Side-chain substitutions in a minibinder against a bacterial cupin

The binder discussed here covered a largely hydrophobic patch on a bacterial cupin, made of exposed beta strands with loops and helical segments around the rim. It was a 64-residue minibinder that presented a helix, several strands and some loops to that surface. All structures and binding effects below were inferred by computation, and none was observed in an experiment.

Target sequence: MSESLLAPIKGAEHREVGGVAVDVVPVGNCRIKREIYPVGFRWSKNMKPQVGTDFCMHAHVGFLAQGEIHMEFADGCVQEYRAPQVLSIEPGHDGWVVGNEPAVVIEVDFGSDTCEWLGMTPHSH

Starting binder: MKELLEKFQKGFEKLKLVLDRLKDSFDEVSKTDTDVEYELEIFGYSFTLIVYNDGEKEIRIEEL

Computed backbone of the complex, before any changes:
Amino acid sequence: MSESLLAPIKGAEHREVGGVAVDVVPVGNCRIKREIYPVGFRWSKNMKPQVGTDFCMHAHVGFLAQGEIHMEFADGCVQEYRAPQVLSIEPGHDGWVVGNEPAVVIEVDFGSDTCEWLGMTPHSH
Amino acid sequence: MKELLEKFQKGFEKLKLVLDRLKDSFDEVSKTDTDVEYELEIFGYSFTLIVYNDGEKEIRIEEL
Repeated sequence: MSESLLAPIKGAEHREVGGVAVDVVPVGNCRIKREIYPVGFRWSKNMKPQVGTDFCMHAHVGFLAQGEIHMEFADGCVQEYRAPQVLSIEPGHDGWVVGNEPAVVIEVDFGSDTCEWLGMTPHSH
Repeated sequence: MKELLEKFQKGFEKLKLVLDRLKDSFDEVSKTDTDVEYELEIFGYSFTLIVYNDGEKEIRIEEL
């Protein structure tokens, strides 16, 4: 586990949501985020009570820097992501950390316009 | 294997598009007769967009 990957970032806004440590840095007209998902994290367990939707409806484009994440989409499809790996994850998913180390994601966030900016729609066959 | 390859290609194309849209906020770190490189160092990583004269683009992600 790299100390630089988990170290506090000067100038970043730090938040914790559903047990996820999030550091946010504005770049241009978007935000670049580091998200540290703890071992045992599952969106439907840890985030859904606060968000209130059946699935995570955010698109994710970025880089999985550490760990392993599995995704299950609303249509029942399952995808597996293992660091190091570029991520492009459509809205409409549940996701969870696999294994014994935290998952670290670096992603770009356009706020409420993320799906529109990325041209992404809910996952389907 | 085809499905896995298509997933990786889609991810790279999306990230390439994102970096291209953000490159005005990146550092231009190299300019040659064949290409220009734009770089952002953040969260312990270097994200590089390479833009070639013919309009082709590539990305490079490196741990710092």

Each candidate was made from the baseline, meaning the best design up to that point, and compared with it. Residues belong to the binder unless identified as the target's.

1. Judged against the baseline, L15I conferred greatly diminished predicted binding. L15, on the helix, had rested against target V61 and V86, and with isoleucine the binder could not be placed reliably. The two side chains are similarly hydrophobic, so shape was the likely problem: isoleucine branches next to the backbone and suits a helix less well.

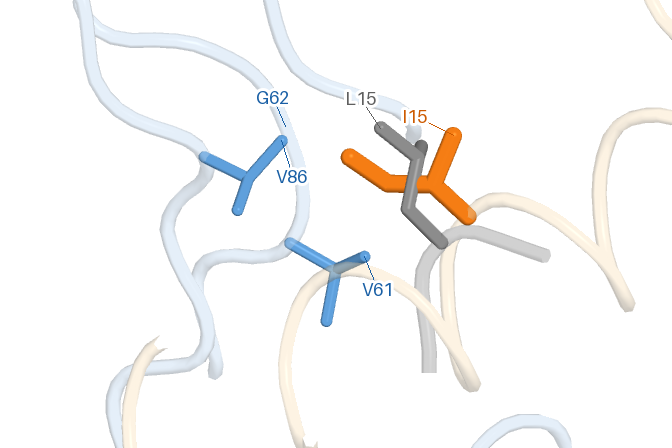
L15I near target V61, G62 and V86, with the old side chain in gray, the new one in orange and target residues in blue. In every panel, a dashed line is a polar contact in that particular model; the text counts only contacts that most of the models share.

2. Carrying L15H and L22K, the binder was predicted to bind far worse than the baseline. These helix leucines had covered target V61 and V86, and target C30, respectively, and the candidate had no dependable binding mode. Polar groups probably suited those nonpolar sites poorly, though the two effects could not be separated.

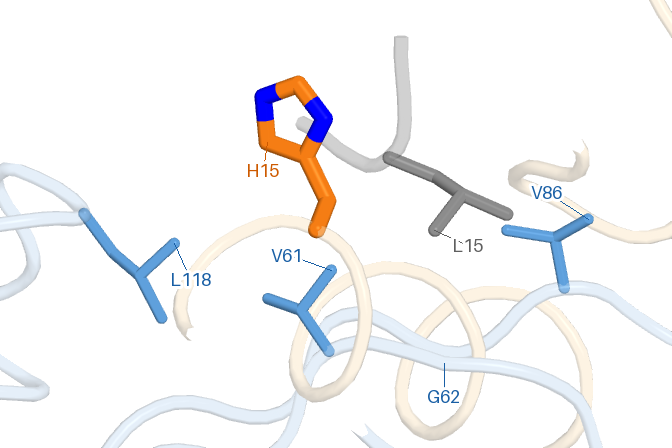
L15H, overlaid on the baseline pose, with target V61, G62, V86 and L118.

3. Introduced into the binder, F43E gave a modelled affinity that was severely compromised. From a loop between strands, F43 had reached target I9, D23, V25, I32, K33, R34 and I106. No convincing complex formed with glutamate, which presumably brought a charge among hydrophobic side chains and close to the target's acidic D23.

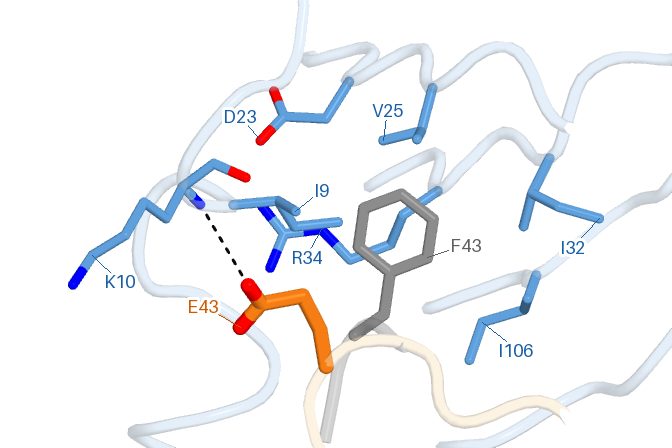
F43E among target I9, D23, V25, I32, R34 and I106.

4. Relative to the baseline, V18F with F43D conferred much weaker predicted binding. V18, on the helix, had met target V108, F110 and L118, and the new binder's placement was uncertain. Aspartate probably shared glutamate's difficulty at position 43, so this said little about phenylalanine at 18.

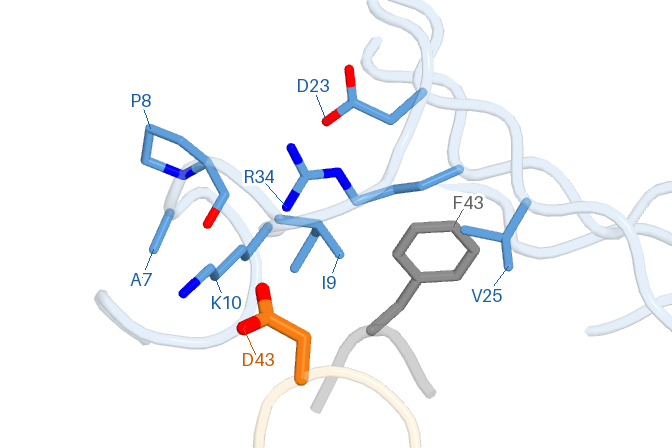
F43D, overlaid on the baseline pose, with target I9, K10, D23, V25 and R34.

5. With K7L, the binder was expected to bind worse than the baseline. The loop lysine had hydrogen-bonded to target Q79 and the backbone of target E80 while lying against target Y81. A leucine side chain cannot make those bonds, which may be why no well-defined pose emerged.

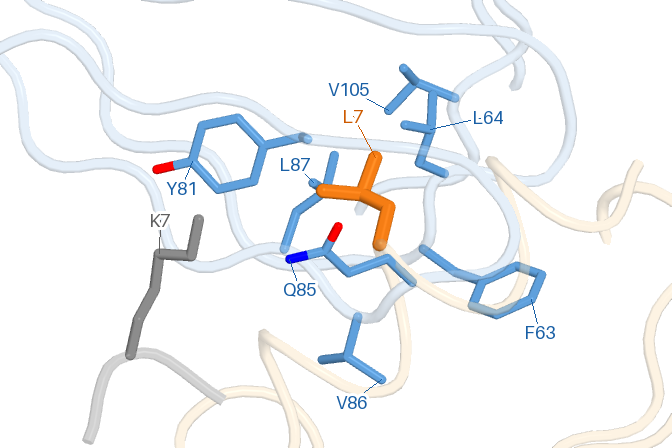
K7L, overlaid on the baseline pose, with target F63, Y81, Q85 and V86.

6. Introduced together, R21Q and F43K gave a sharply reduced computed affinity. R21, on the helix, had leaned on target W117, and the candidate could not be positioned with confidence. A positive charge seemed no better a replacement for the F43 ring than a negative one, although R21Q may have contributed.

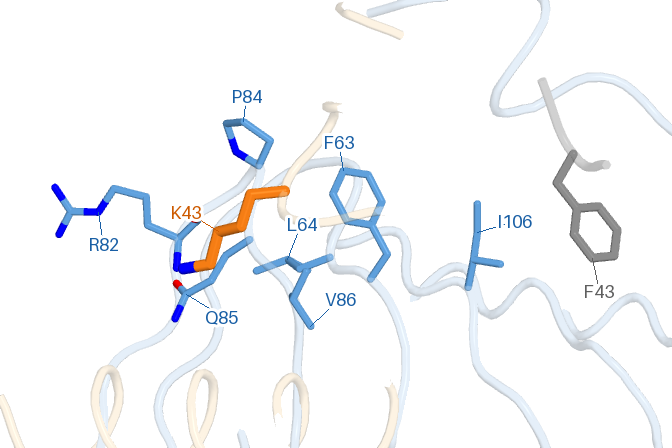
F43K, overlaid on the baseline pose, with target F63, R82, P84, V86 and I106.

7. Judged against the baseline, L17E conferred improved predicted binding. Neither residue at this helix position made a lasting contact with the target, and K14 lost its contact with target S88, so the contacts did not explain the gain. Glutamate may simply have suited a solvent-facing site. L17E was carried forward.

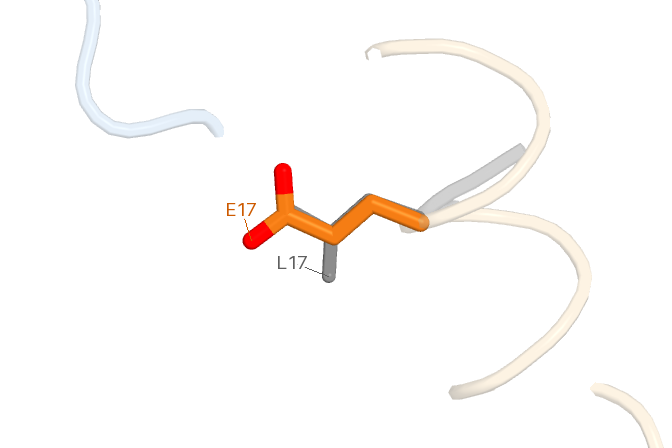
L17E, with no target residue near enough to be drawn.

8. Carrying E6V and F12Y, the binder was predicted to bind far better than the baseline. Loop residue E6 had lacked a steady partner, whereas V6 settled against target V86, which helix position 12 now only grazed. L4 gained target F63, and Q9 met target Q85 and hydrogen-bonded to the backbone of target P84, while K10 lost a salt bridge to target E90. Closer seating of the N-terminal loop plausibly outweighed the losses, but neither substitution was tested alone. Both were kept.

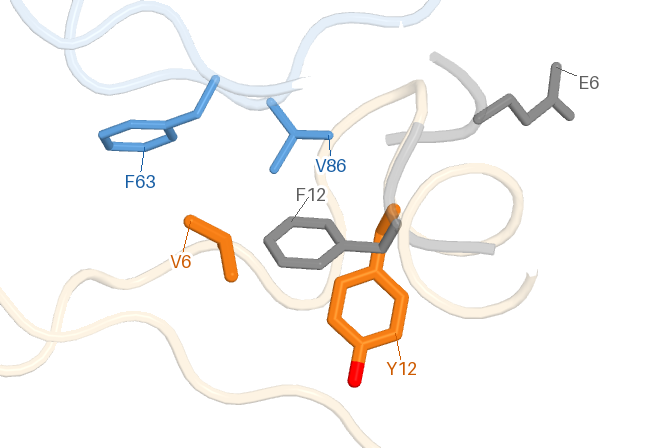
E6V and F12Y with target F63 and V86.

9. Introduced into that design, L4I gave an improved modelled affinity. Isoleucine kept the loop's contact with target F63 and added target P84, although Y45 lost target L5. Its branched shape apparently fitted the space by the two rings better. This candidate became the baseline.

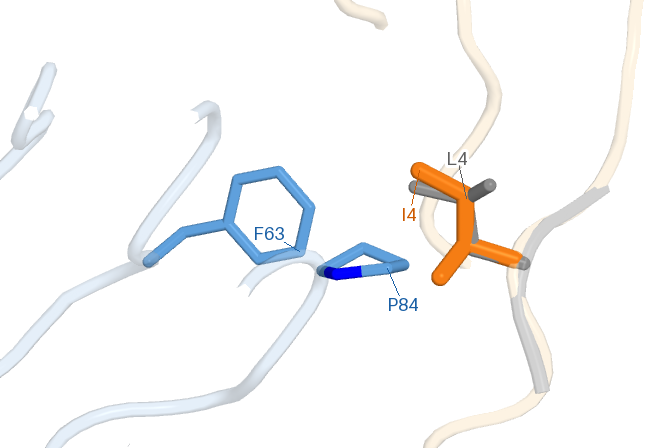
L4I beside target F63 and P84.

10. Compared with the baseline, L22N with F26L conferred greatly diminished predicted binding. Position 22 exchanged target C30 for target W117, and loop position 26 lost its light touch on target V27. S25 also lost its hydrogen bond to the backbone of target G28, and F43 its contact with target D23. The pair may have unseated this end of the helix.

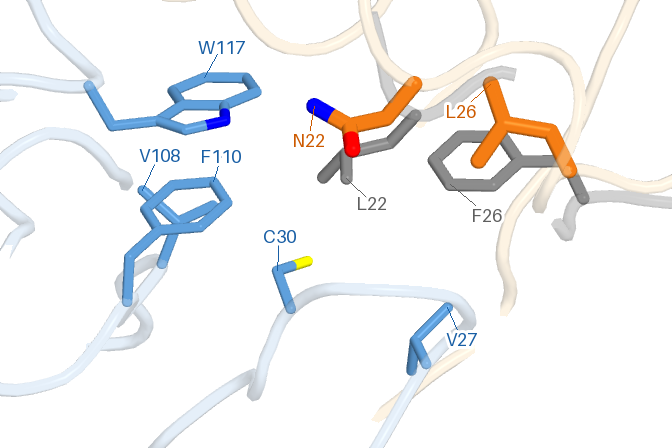
L22N and F26L with target V27, C30 and W117.

11. With R21L and F43I, the binder was expected to bind far worse than the baseline. R21 had both touched target W117 and bonded to its backbone, and leucine did neither. I43 kept target I9, R34 and I106 and gained target L5, but lost target D23, V25, I32 and K33. Nearby, L40 and I42 came away from target V27 and V25, respectively. Hydrophobicity without the ring's reach was probably insufficient, though R21L confounded the comparison.

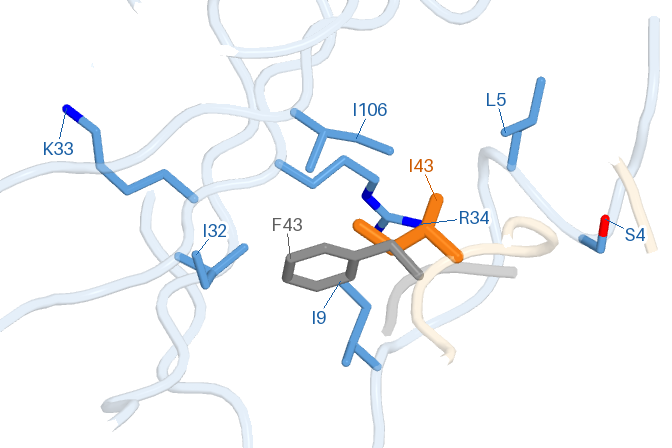
F43I with target L5, I9, I32, K33, R34 and I106.

12. Introduced together, F26Y and L40M gave a severely compromised computed affinity. Strand position 40 moved from target V27 to target I32, and both position 26 and S25 lost touch with target V27. F47 also left target F63. Uncovering these hydrophobic residues may have cost more than the new contacts returned.

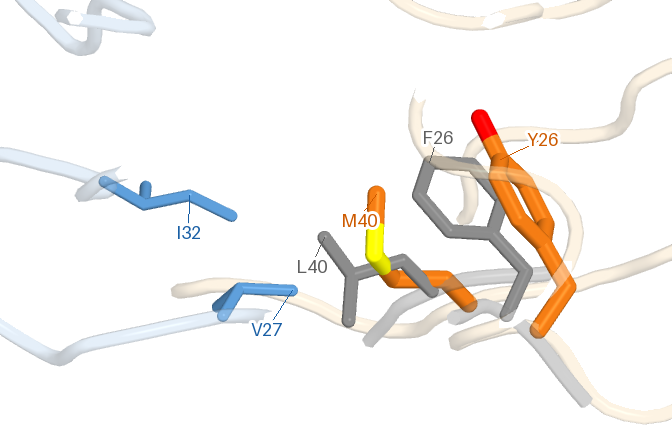
F26Y and L40M with target V27 and I32.

13. Judged against the baseline, Y12L conferred much weaker predicted binding. Both side chains only brushed target V86, so the direct contacts did not explain it. The effect may have been indirect, since Q9 lost its bond to the backbone of target P84 and R21 no longer lay against target W117.

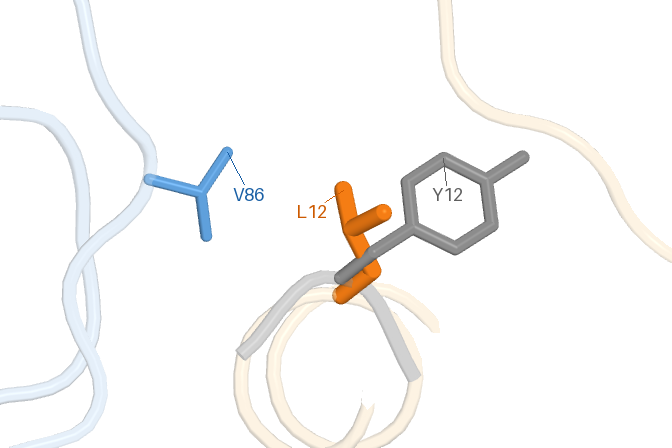
Y12L beside target V86.

14. Carrying G11K, the binder was predicted to bind far worse than the baseline. The loop glycine had only skimmed target V86 and S88. Lysine pressed against both and hydrogen-bonded to target Q85 and the backbone of target V86, but I4 lost target F63 and P84, and V6 lost target V86. The added bulk probably levered the N-terminal loop away.

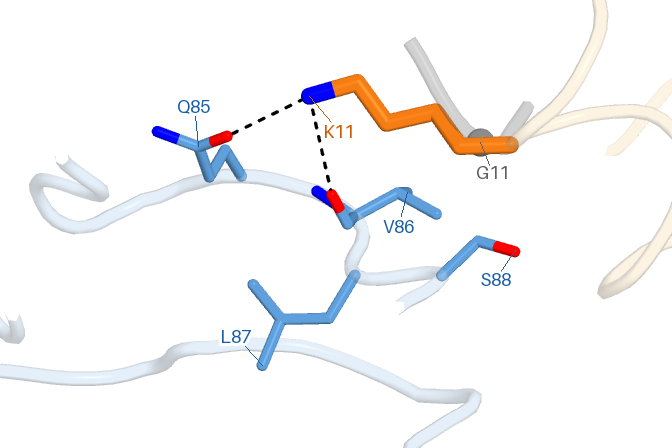
G11K with target Q85, V86, L87 and S88.

15. Introduced into the binder, Y45S gave a sharply reduced modelled affinity. This strand tyrosine had covered target F63, A65 and I106, and with serine no trustworthy pose was found. A small polar side chain presumably left that hydrophobic patch unfilled.

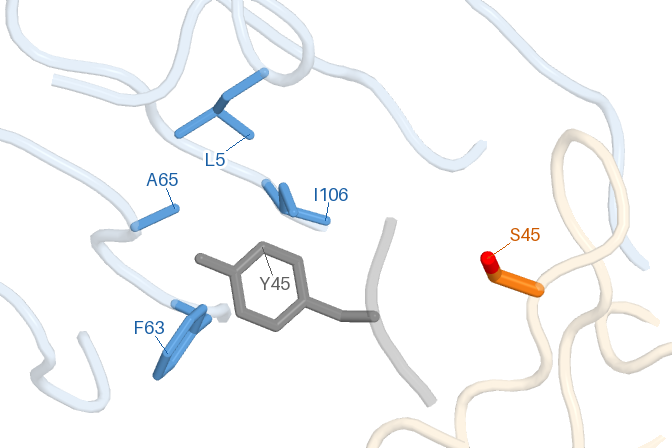
Y45S, overlaid on the baseline pose, with target L5, F63, A65 and I106.

16. Relative to the baseline, R21P conferred diminished predicted binding. Both the backbone hydrogen bond and the side-chain contact with target W117 disappeared, although V18 gained target V61 and L118. Proline may also have strained the helix.

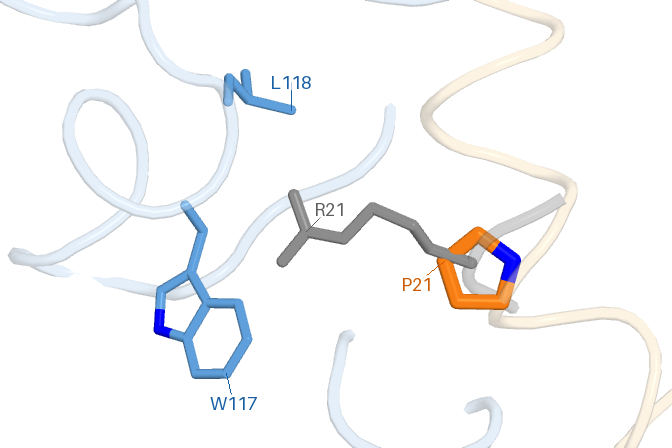
R21P with target W117 and L118.

17. With I4K and Q9K, the binder was expected to bind far worse than the baseline. Position 4 left target F63 and P84 and sat near the like charge of target R82. Position 9 lost target Q85 and its bonds to the backbone of target P84 and V86, and V6 came off target V86. Repulsion and lost anchoring probably combined to displace the loop.

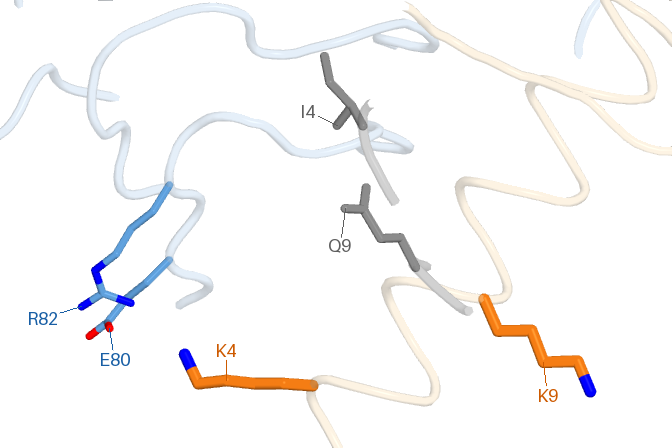
I4K and Q9K with target E80 and R82, the baseline binder overlaid on the new pose.

18. Introduced alone, I4T gave a severely compromised computed affinity. Threonine held neither target F63 nor target P84, and Q9 lost its bond to the latter's backbone. Threonine is also beta-branched, which suggested that the site needed hydrophobic bulk as well as shape.

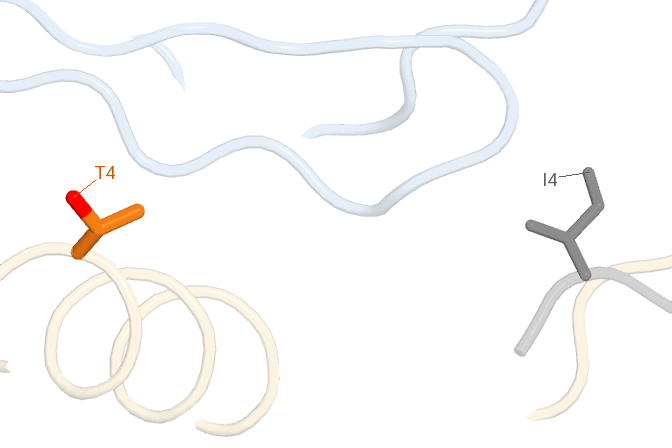
I4T, with the baseline binder overlaid on the new pose and no target residue near enough to be drawn.

The best design overall was candidate 9, which carried L4I, E6V, F12Y and L17E. It had a confidently modelled interface and was predicted to bind far better than the starting binder.

Final binder: MKEILVKFQKGYEKLKEVLDRLKDSFDEVSKTDTDVEYELEIFGYSFTLIVYNDGEKEIRIEEL

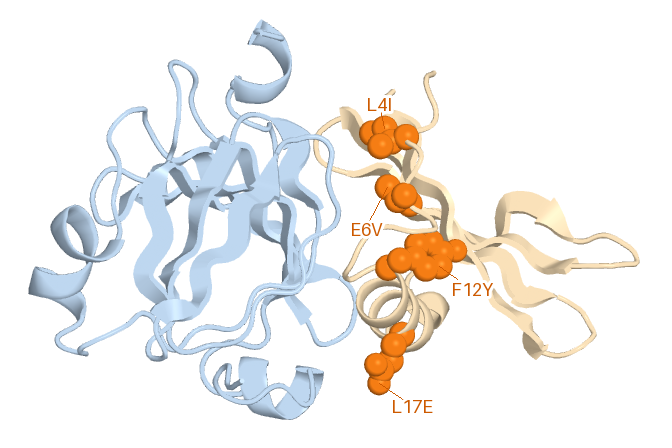
The whole final complex, with the target in pale blue, the binder in pale orange and the side chains that differ from the start as orange spheres.

For this target, the predictions favored broad hydrophobic coverage built around two aromatic residues: F43 in the site lined by target I9, V25, I32 and I106, and Y45 over target F63 and A65. On the helix they favored leucine at 15 against target V61 and V86, and arginine at 21 against target W117. L22 and L40 also looked worth keeping, though they were changed only in pairs. In the N-terminal loop they favored isoleucine at 4 and, on paired evidence, valine at 6 and a glutamine at 9 that bonded to the target backbone. Glycine at 11, tyrosine at 12 and glutamate at 17 were preferred despite little or no direct contact. They disfavored charged or small polar residues at the hydrophobic anchors, beta-branching at 15, proline at 21, and a long side chain at 11 that gained contacts at its neighbors' expense.